A minibinder against a cupin domain-containing protein

An aspartate on a strand of the target, a cupin domain-containing protein from Actinomycetota, offered a binder both a negative charge and a backbone to pair with. The starting design, a minibinder of 64 residues, met it with a helix and a strand. The structures described here were generated by a model, and every effect on binding was computed from them rather than measured.

Target sequence: MHALLALHEHPAGVTCEPGNRVVYELANDTAHFGGATVAGPALSWALMTGADAVDEPAGAALAAAVDLDDSQPWVMRCDRVDFPPGAIAYRHVHPGPGIRRLLFGGLTITTGGVTTAYGAGGAWFESGPEPVYAESSATEETAFVRVMLLPAEWAGRRTIRYTDPADADRPARQRARVFLEEPLR

Starting binder: MAERLTPEDRRRVERLRRLTERLRRRGVKVVAAHVQRRLEDGETLLTIVVDADGEIKVGEPERR

Predicted structure:
């Protein structure tokens, strides 16, 4: 399935049509799958196929093109990850692609030998299987909201896998909370 | 490992590359393309990534 995963920002609210999309309300820390009407500041992730992917409207903050394996079902998961100051997500992978958006604090991401620092409002794509190392601000609480596309066999499961088995035994200080996880239609 | 891409993998990658080029010309910030398939063992996911520079990378294989 050829598709475009796109993040849009809606500082004055949004009405979204039904579809493979997540709307996250920044003020309420809540998420909706499919169509939604929200009056306050919001983020939306949409997975667009066919003509919609080709004709995607201008204004996406970030987009990634994906070709999902049609021989298996997929889910769209929205979660939030919180880091206390100085926390490390050691080098790890996920089984699917996703777009993250930093809500507050600071997060430094290292992948492919490149290190990038994100502040509030920063957004980035992770392919999943490309390893990522993340470190939160030394002084601030940090959080991001994430939408991932996952093979449905991962529904309800933790998706993070540390590439060094020794890191899996370390205490993880980051905490994840799932808002929703829905089959792609 | 990259030499082991099938002809079908290369066609999927090229199709996504064309889509990303079209979208970028329209001003859409497309940062990557991603192709995923399950290997014949039925257990292993293989991911092929085309980065912003058009370079093909193969991600860490993931088992069920």
């Amino acid at each position: 399935m050829h598709a475009l995963l796109a993040l849009h920002e809606h500082p004055a609210g949004v009405t979204c049509e039904p579809g493979n999309r997540v709307v996250y309300e920044l003020a309420n820390d809540t998420a909706h799958f499919g169509g939604a009407t929200v009056a306050g500041p919001a983020l939306s992730w949409a997975l667009m196929t066919g003509a919609d992917a080709v004709d995607e409207p201008a204004g996406a903050a970030l987009a990634a093109a994906v070709d999902l394996d049609d021989s298996q079902p997929w889910v769209m998961r929205c979660d939030r990850v919180d880091f206390p100051p100085g926390a490390i997500a050691y080098r790890h992978v996920h089984p699917g692609p996703g777009i993250r958006r930093l809500l507050f604090g600071g997060l430094t991401i290292t992948t492919g030998g490149v290190t990038t620092a994100y502040g509030a409002g920063g957004a980035w794509f992770e392919s999943g299987p490309e390893p990522v190392y993340a470190e939160s601000s030394a002084t601030e609480e940090t959080a991001f909201v994430r939408v991932m596309l996952l093979p449905a066999e991962w529904a309800g499961r933790r998706t993070i896998r540390y590439t060094d088995p020794a890191d899996a035994d370390r205490p993880a200080r980051q905490r994840a909370r799932v808002f929703l996880e829905e089959p792609l239609r | 490992m990259a030499e082991r891409l099938t002809p079908e993998d290369r066609r999927r990658v090229e199709r996504l590359r064309r889509l990303t080029e079209r979208l970028r010309r329209r001003g859409v910030k497309v940062v990557a393309a991603h192709v995923q398939r399950r290997l014949e063992d039925g257990e292993t996911l293989l991911t092929i990534v085309v980065d912003a520079d058009g370079e093909i990378k193969v991600g860490e294989p993931e088992r069920r």

The binder's first strand and the loop before it ran along target residues A63, A65 and D67. Its helix lay against target H2, V54 and D67, and its third strand reached target P95, P129 and R161. Each trial made substitutions in the parent, the best design up to that point, and was compared with it.

The first trial, R26N+P61E, was predicted to destabilize the complex. Binder R26 had hydrogen-bonded from the helix to the backbone of target V54, and the backbone of P61, in the third strand, to target R161. Asparagine may have been too short to reach, and glutamate lacks proline's rigidity. However, the variant could not be placed reliably on the target, so its contacts were unknown, and neither substitution could be singled out.

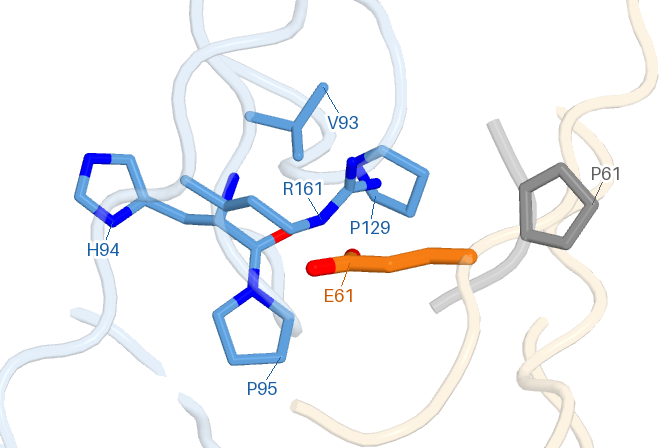
P61E near target V93, P95 and R161, with the old side chain in gray, the new one in orange and the target's residues in blue. Here and below, any dashes link polar atoms that lie close in one sampled model; the discussion ignores those that don't recur across predictions.

With R15M+R64E, predicted affinity decreased. Binder R15 had rested against target H2 and hydrogen-bonded to it, while the binder's terminal R64 formed a salt bridge with target E153. Methionine has no side-chain hydrogen-bond donor, and glutamate would face a like charge. Either could have mattered, but the model gave no dependable arrangement in which to check.

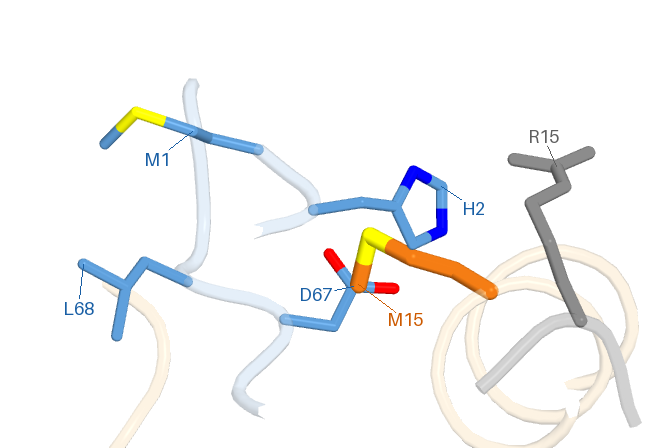
R15M, overlaid on the parent's pose, with target M1, H2 and D67.

The third trial, A32E+E60K, weakened the modelled interaction. In the binder's first strand, A32 had paired with the backbone of target A65 and touched the ring of F125. In its third strand, E60 had paired with target P129 and lain against V93 and P131. The new contacts were uncertain, though a larger, charged group in alanine's place beside an aromatic ring was a plausible liability.

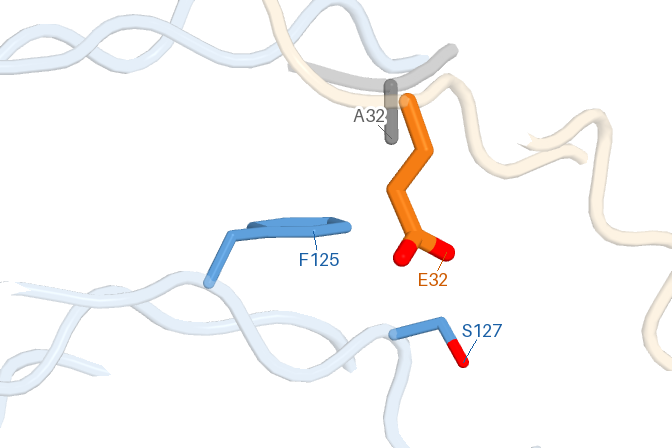
A32E beside target F125 and S127.

G59F was predicted to bind worse. This third-strand glycine had only grazed target P129 and E130, and with phenylalanine the binder found no well-defined position. Sparse contact need not mean spare room: the ring may not have fitted, or the strand may have needed glycine's backbone freedom.

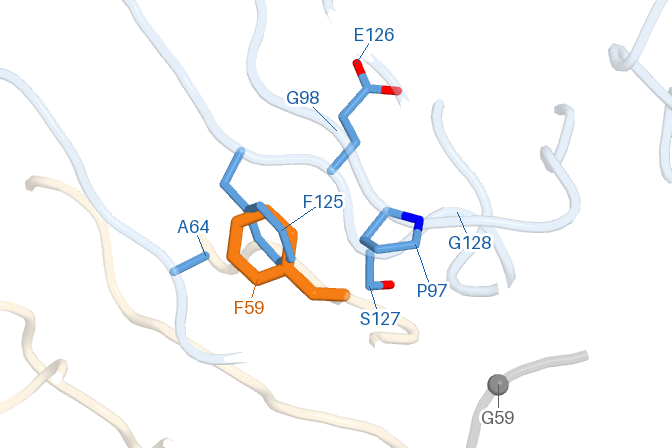
G59F, overlaid on the parent's pose, with target P97, F125 and S127.

The fifth trial, R26W+R37L, gave a predicted loss. Binder R37, in the first strand, had scarcely met target D69, whereas R26 supplied the hydrogen bond to the backbone of target V54. A rigid indole would probably struggle to mimic that flexible donor, but the variant's placement was unresolved and the leucine might also have contributed.

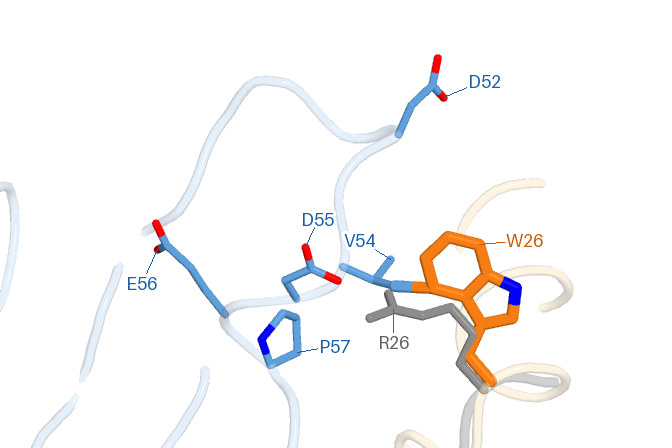
R26W near target V54, D55 and P57.

For R22W+V49K, the modelled interaction got weaker. R22 of the binder's helix had leaned on target V54, and V49 of its second strand on target S127 and E130. Lysine might in principle have paired with that glutamate, but no trustworthy complex emerged to show it. Added bulk on the helix and the loss of a strand-favoring valine were both possible costs.

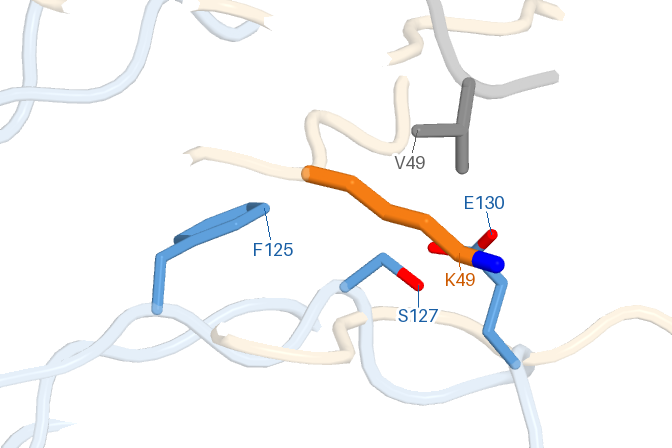
V49K, overlaid on the parent's pose, with target F125, S127 and E130.

In the seventh trial, R12H decreased predicted affinity. From the binder's helix, R12 had lain along target D67, forming a salt bridge with its side chain and a hydrogen bond with its backbone. Histidine is shorter and mostly uncharged at neutral pH, so it probably could not do the same, although its own contacts could not be established.

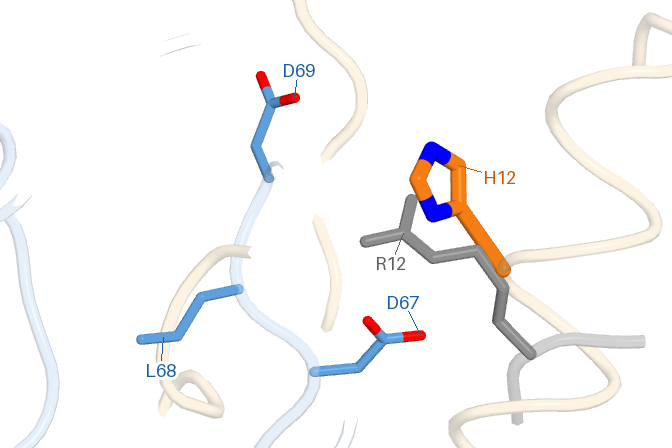
R12H, overlaid on the parent's pose, with target D67, L68 and D69.

R12H+E62D was also predicted to destabilize the complex. Besides removing the arginine at target D67, it shortened binder E62, which had touched target P95 and W154 and formed a salt bridge with R161. Aspartate keeps the charge with less reach. Its separate effect was unknown and the binding geometry doubtful, and the starting design remained the parent.

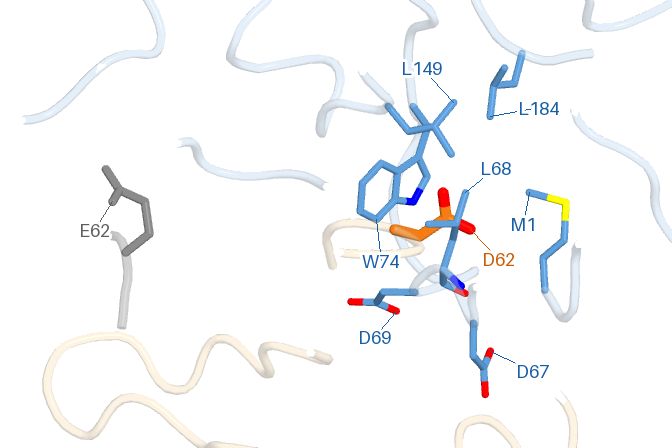
E62D, overlaid on the parent's pose, with target D67, D69 and W74.

The ninth trial, L16Q, produced a large predicted gain. Leucine on the binder's helix had made only packing contacts, with target H2, A65, V66 and D67. Glutamine stayed against H2, A65 and D67 while adding hydrogen bonds to H2 and to the backbone of A65 and V66. This patch apparently offered polar groups that an amide could satisfy and a hydrocarbon could not. The gain came despite lost packing between binder R12 and target D67, and between binder E62 and target R161. The L16Q design became the parent.

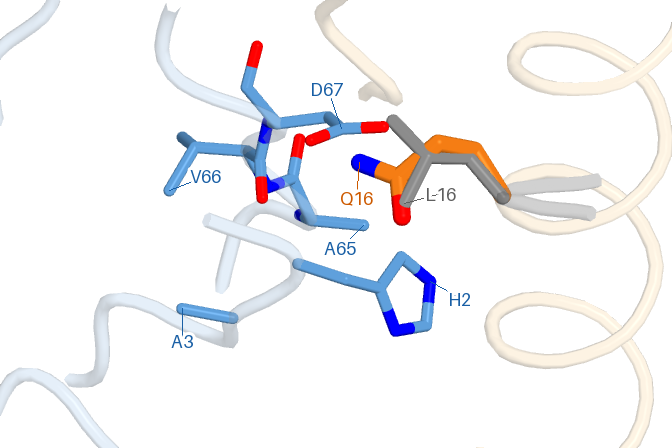
L16Q among target H2, A65, V66 and D67.

On this parent, H34E was predicted to bind far worse. Binder H34, in the first strand, had made backbone hydrogen bonds with target A65 and D67 and nestled against V66, P97 and S127. Glutamate can form the same backbone bonds, so the difficulty presumably lay in how this parent accommodated a carboxylate in place of the ring. Without a credible bound structure, the cause stayed open.

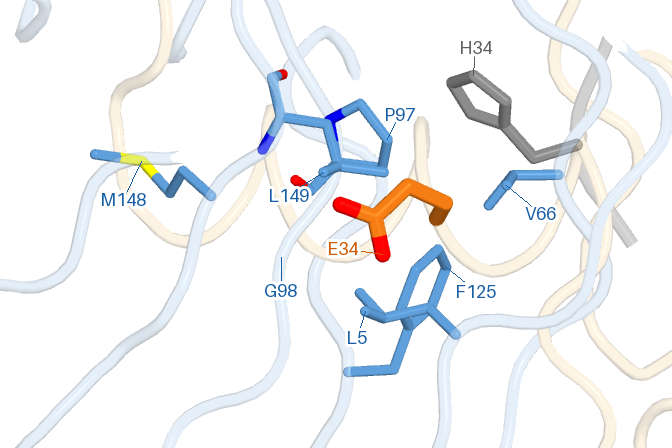
H34E, overlaid on the parent's pose, with target V66, P97 and F125.

The eleventh trial, A32L+A33F, made the modelled interaction much weaker. Leucine kept alanine's contact with target F125 but lost the backbone hydrogen bond to A65, and phenylalanine, much like the alanine it replaced, only brushed the target strand. Binder R15 gained a hydrogen bond to target H2, but binder Q16, L19 and V30 lost packing against target A65, H2 and A63, respectively. The added bulk seemed to have unsettled the fit along the strand.

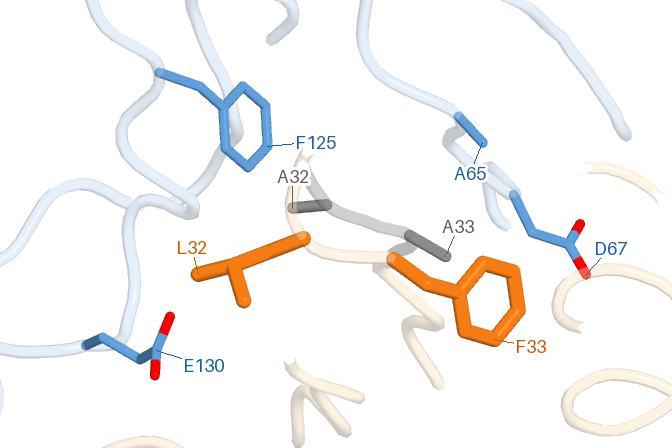
A32L+A33F with target A65, D67 and F125.

Predicted affinity fell sharply with V31I. In the loop before the binder's first strand, isoleucine touched target L62 and F125 and paired with the backbone of A63, just as valine had. Farther away, binder L23 lost contact with target V54. The extra carbon may have nudged the helix, but the contacts did not explain so large an effect.

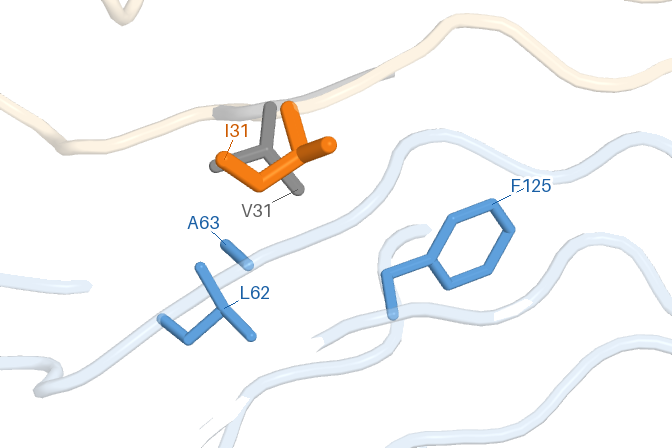
V31I beside target L62, A63 and F125.

Q36L, the thirteenth trial, was predicted to destabilize the complex greatly. Binder Q36 had continued the strand pairing at target D67 and rested against W74. Leucine might seem a good neighbor for tryptophan, yet the variant had no clear docking position. A polar side chain may have suited this end of the strand better.

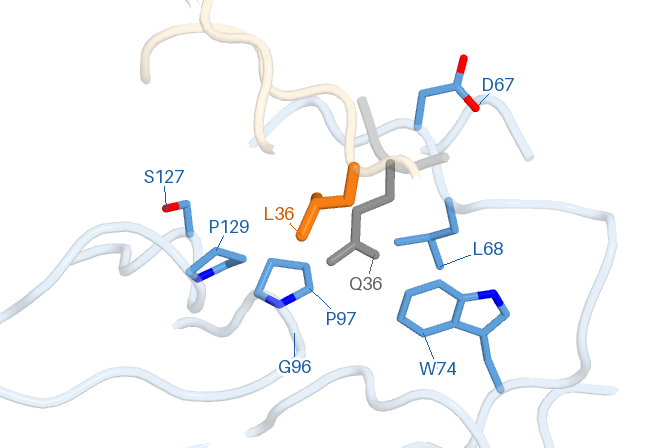
Q36L near target D67, W74 and P97.

Q16F+G59L brought a large predicted loss. Phenylalanine could not supply the hydrogen bonds that binder Q16 made to target H2 and the backbone of A65 and V66, and leucine added bulk where glycine had skimmed target P129 and E130. Either might account for the result, and the new contacts were too uncertain to decide.

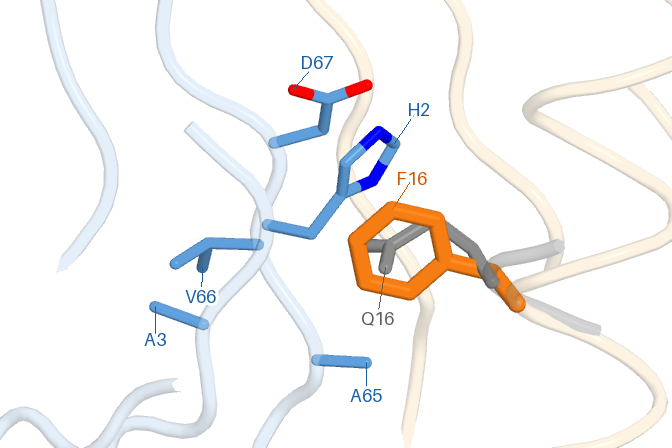
Q16F among target H2, A65, V66 and D67.

In the fifteenth trial, R22P was predicted to bind much worse. Binder R22 had only marginal contact with target V54 in this parent, so little direct interaction was at stake. Proline, however, lacks the backbone hydrogen that a helix needs. It probably distorted the helix carrying R12 and Q16, consistent with the variant's lack of a settled placement.

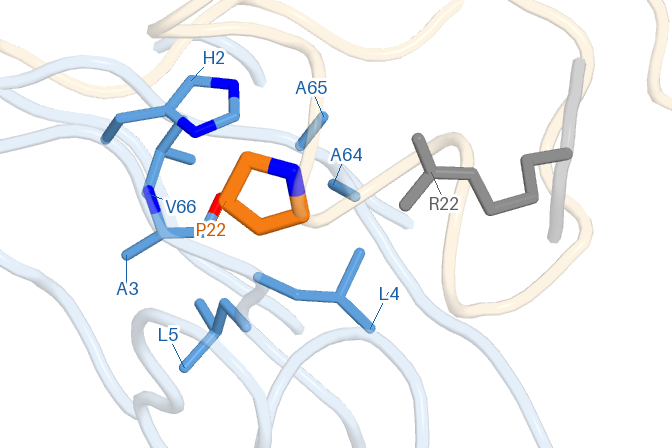
R22P, overlaid on the parent's pose, with target H2, L4 and A65.

With H34E+P61L, the modelled interaction got much stronger. Binder E34 kept histidine's backbone bonds to target A65 and D67 and its contacts with P97 and S127, though not V66. At binder position 61, the backbone hydrogen bond to target R161 gave way to a nonpolar contact between leucine and target P95. Nearby, binder K57 gained a salt bridge with target E130, while binder E60 lost its contact with target V93 and its backbone bond to P129, and binder E62 left target P95. Binder Q16 also gained a hydrogen bond to the backbone of target A3, and binder V30 a contact with target A64.

Because H34E alone had caused a large predicted loss on the same parent, P61L made the difference between those variants, perhaps by letting the third strand reseat itself. P61L was never tried alone, so the glutamate may have helped in this setting or merely been tolerated. Both substitutions were carried forward.

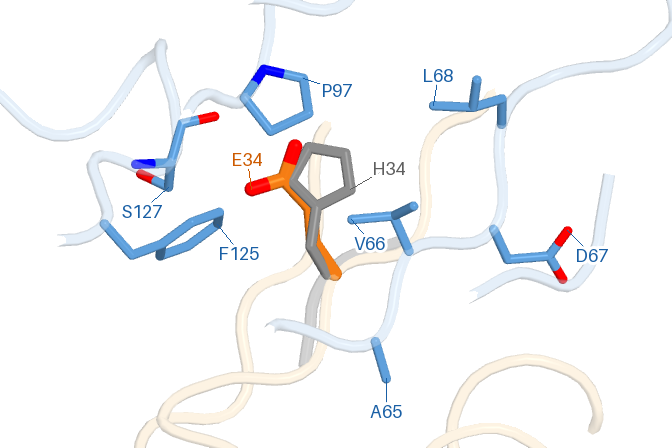
H34E with target A65, D67, P97 and S127.

G59F, made on the new parent, decreased predicted affinity steeply. The binder's glycine had been at the fringe of target P129, and the phenylalanine variant again could not be positioned with confidence. As before, a need for a small or flexible residue was the likely reason.

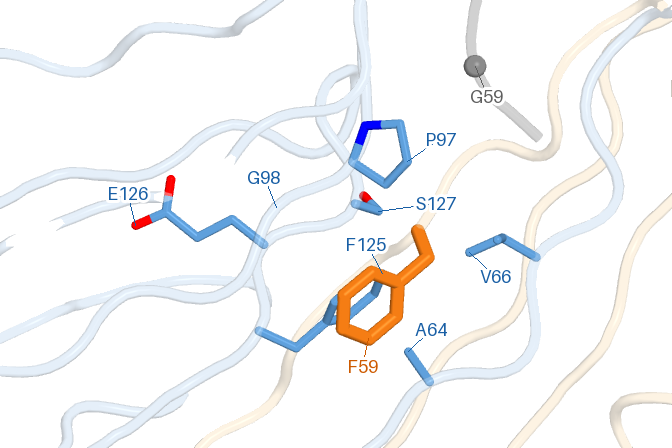
G59F, overlaid on the parent's pose, with target V66, P97 and F125.

The best design overall was therefore L16Q+H34E+P61L. It was predicted to bind far better than the starting design, and its interface was modelled with confidence.

Final binder: MAERLTPEDRRRVERQRRLTERLRRRGVKVVAAEVQRRLEDGETLLTIVVDADGEIKVGELERR

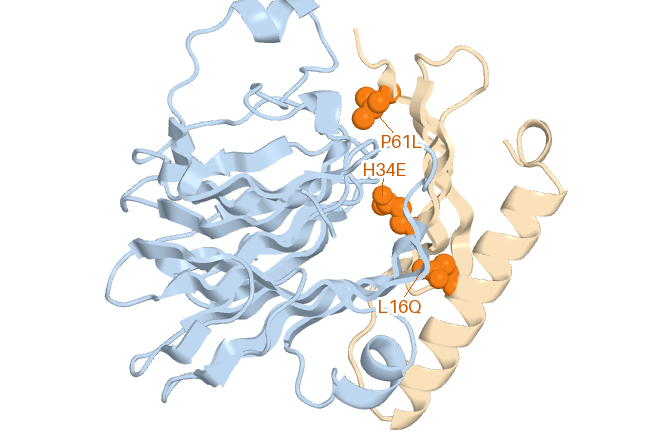
The whole final complex, with the target in pale blue, the binder in pale orange and the side chains that differ from the start as orange spheres.

Taken together, the predictions favored a binder that paired its backbone with target A63, A65 and D67 through positions 29, 31, 32, 34 and 36, keeping valine at 31, small residues at 32 and 33, and glutamine at 36. On the helix, they favored a long, positive side chain at 12 for target D67 and an amide at 16 for target H2 and the nearby backbone, with binder R15 and R26 retained as hydrogen-bond donors. On the third strand, the preferred design set a nonpolar leucine at 61 against target P95 and a lysine at 57 against target E130. Glutamate at binder position 34 was favored only alongside that leucine. The predictions argued against bulky replacements for binder G59, proline within the helix, and extra bulk along the paired strand.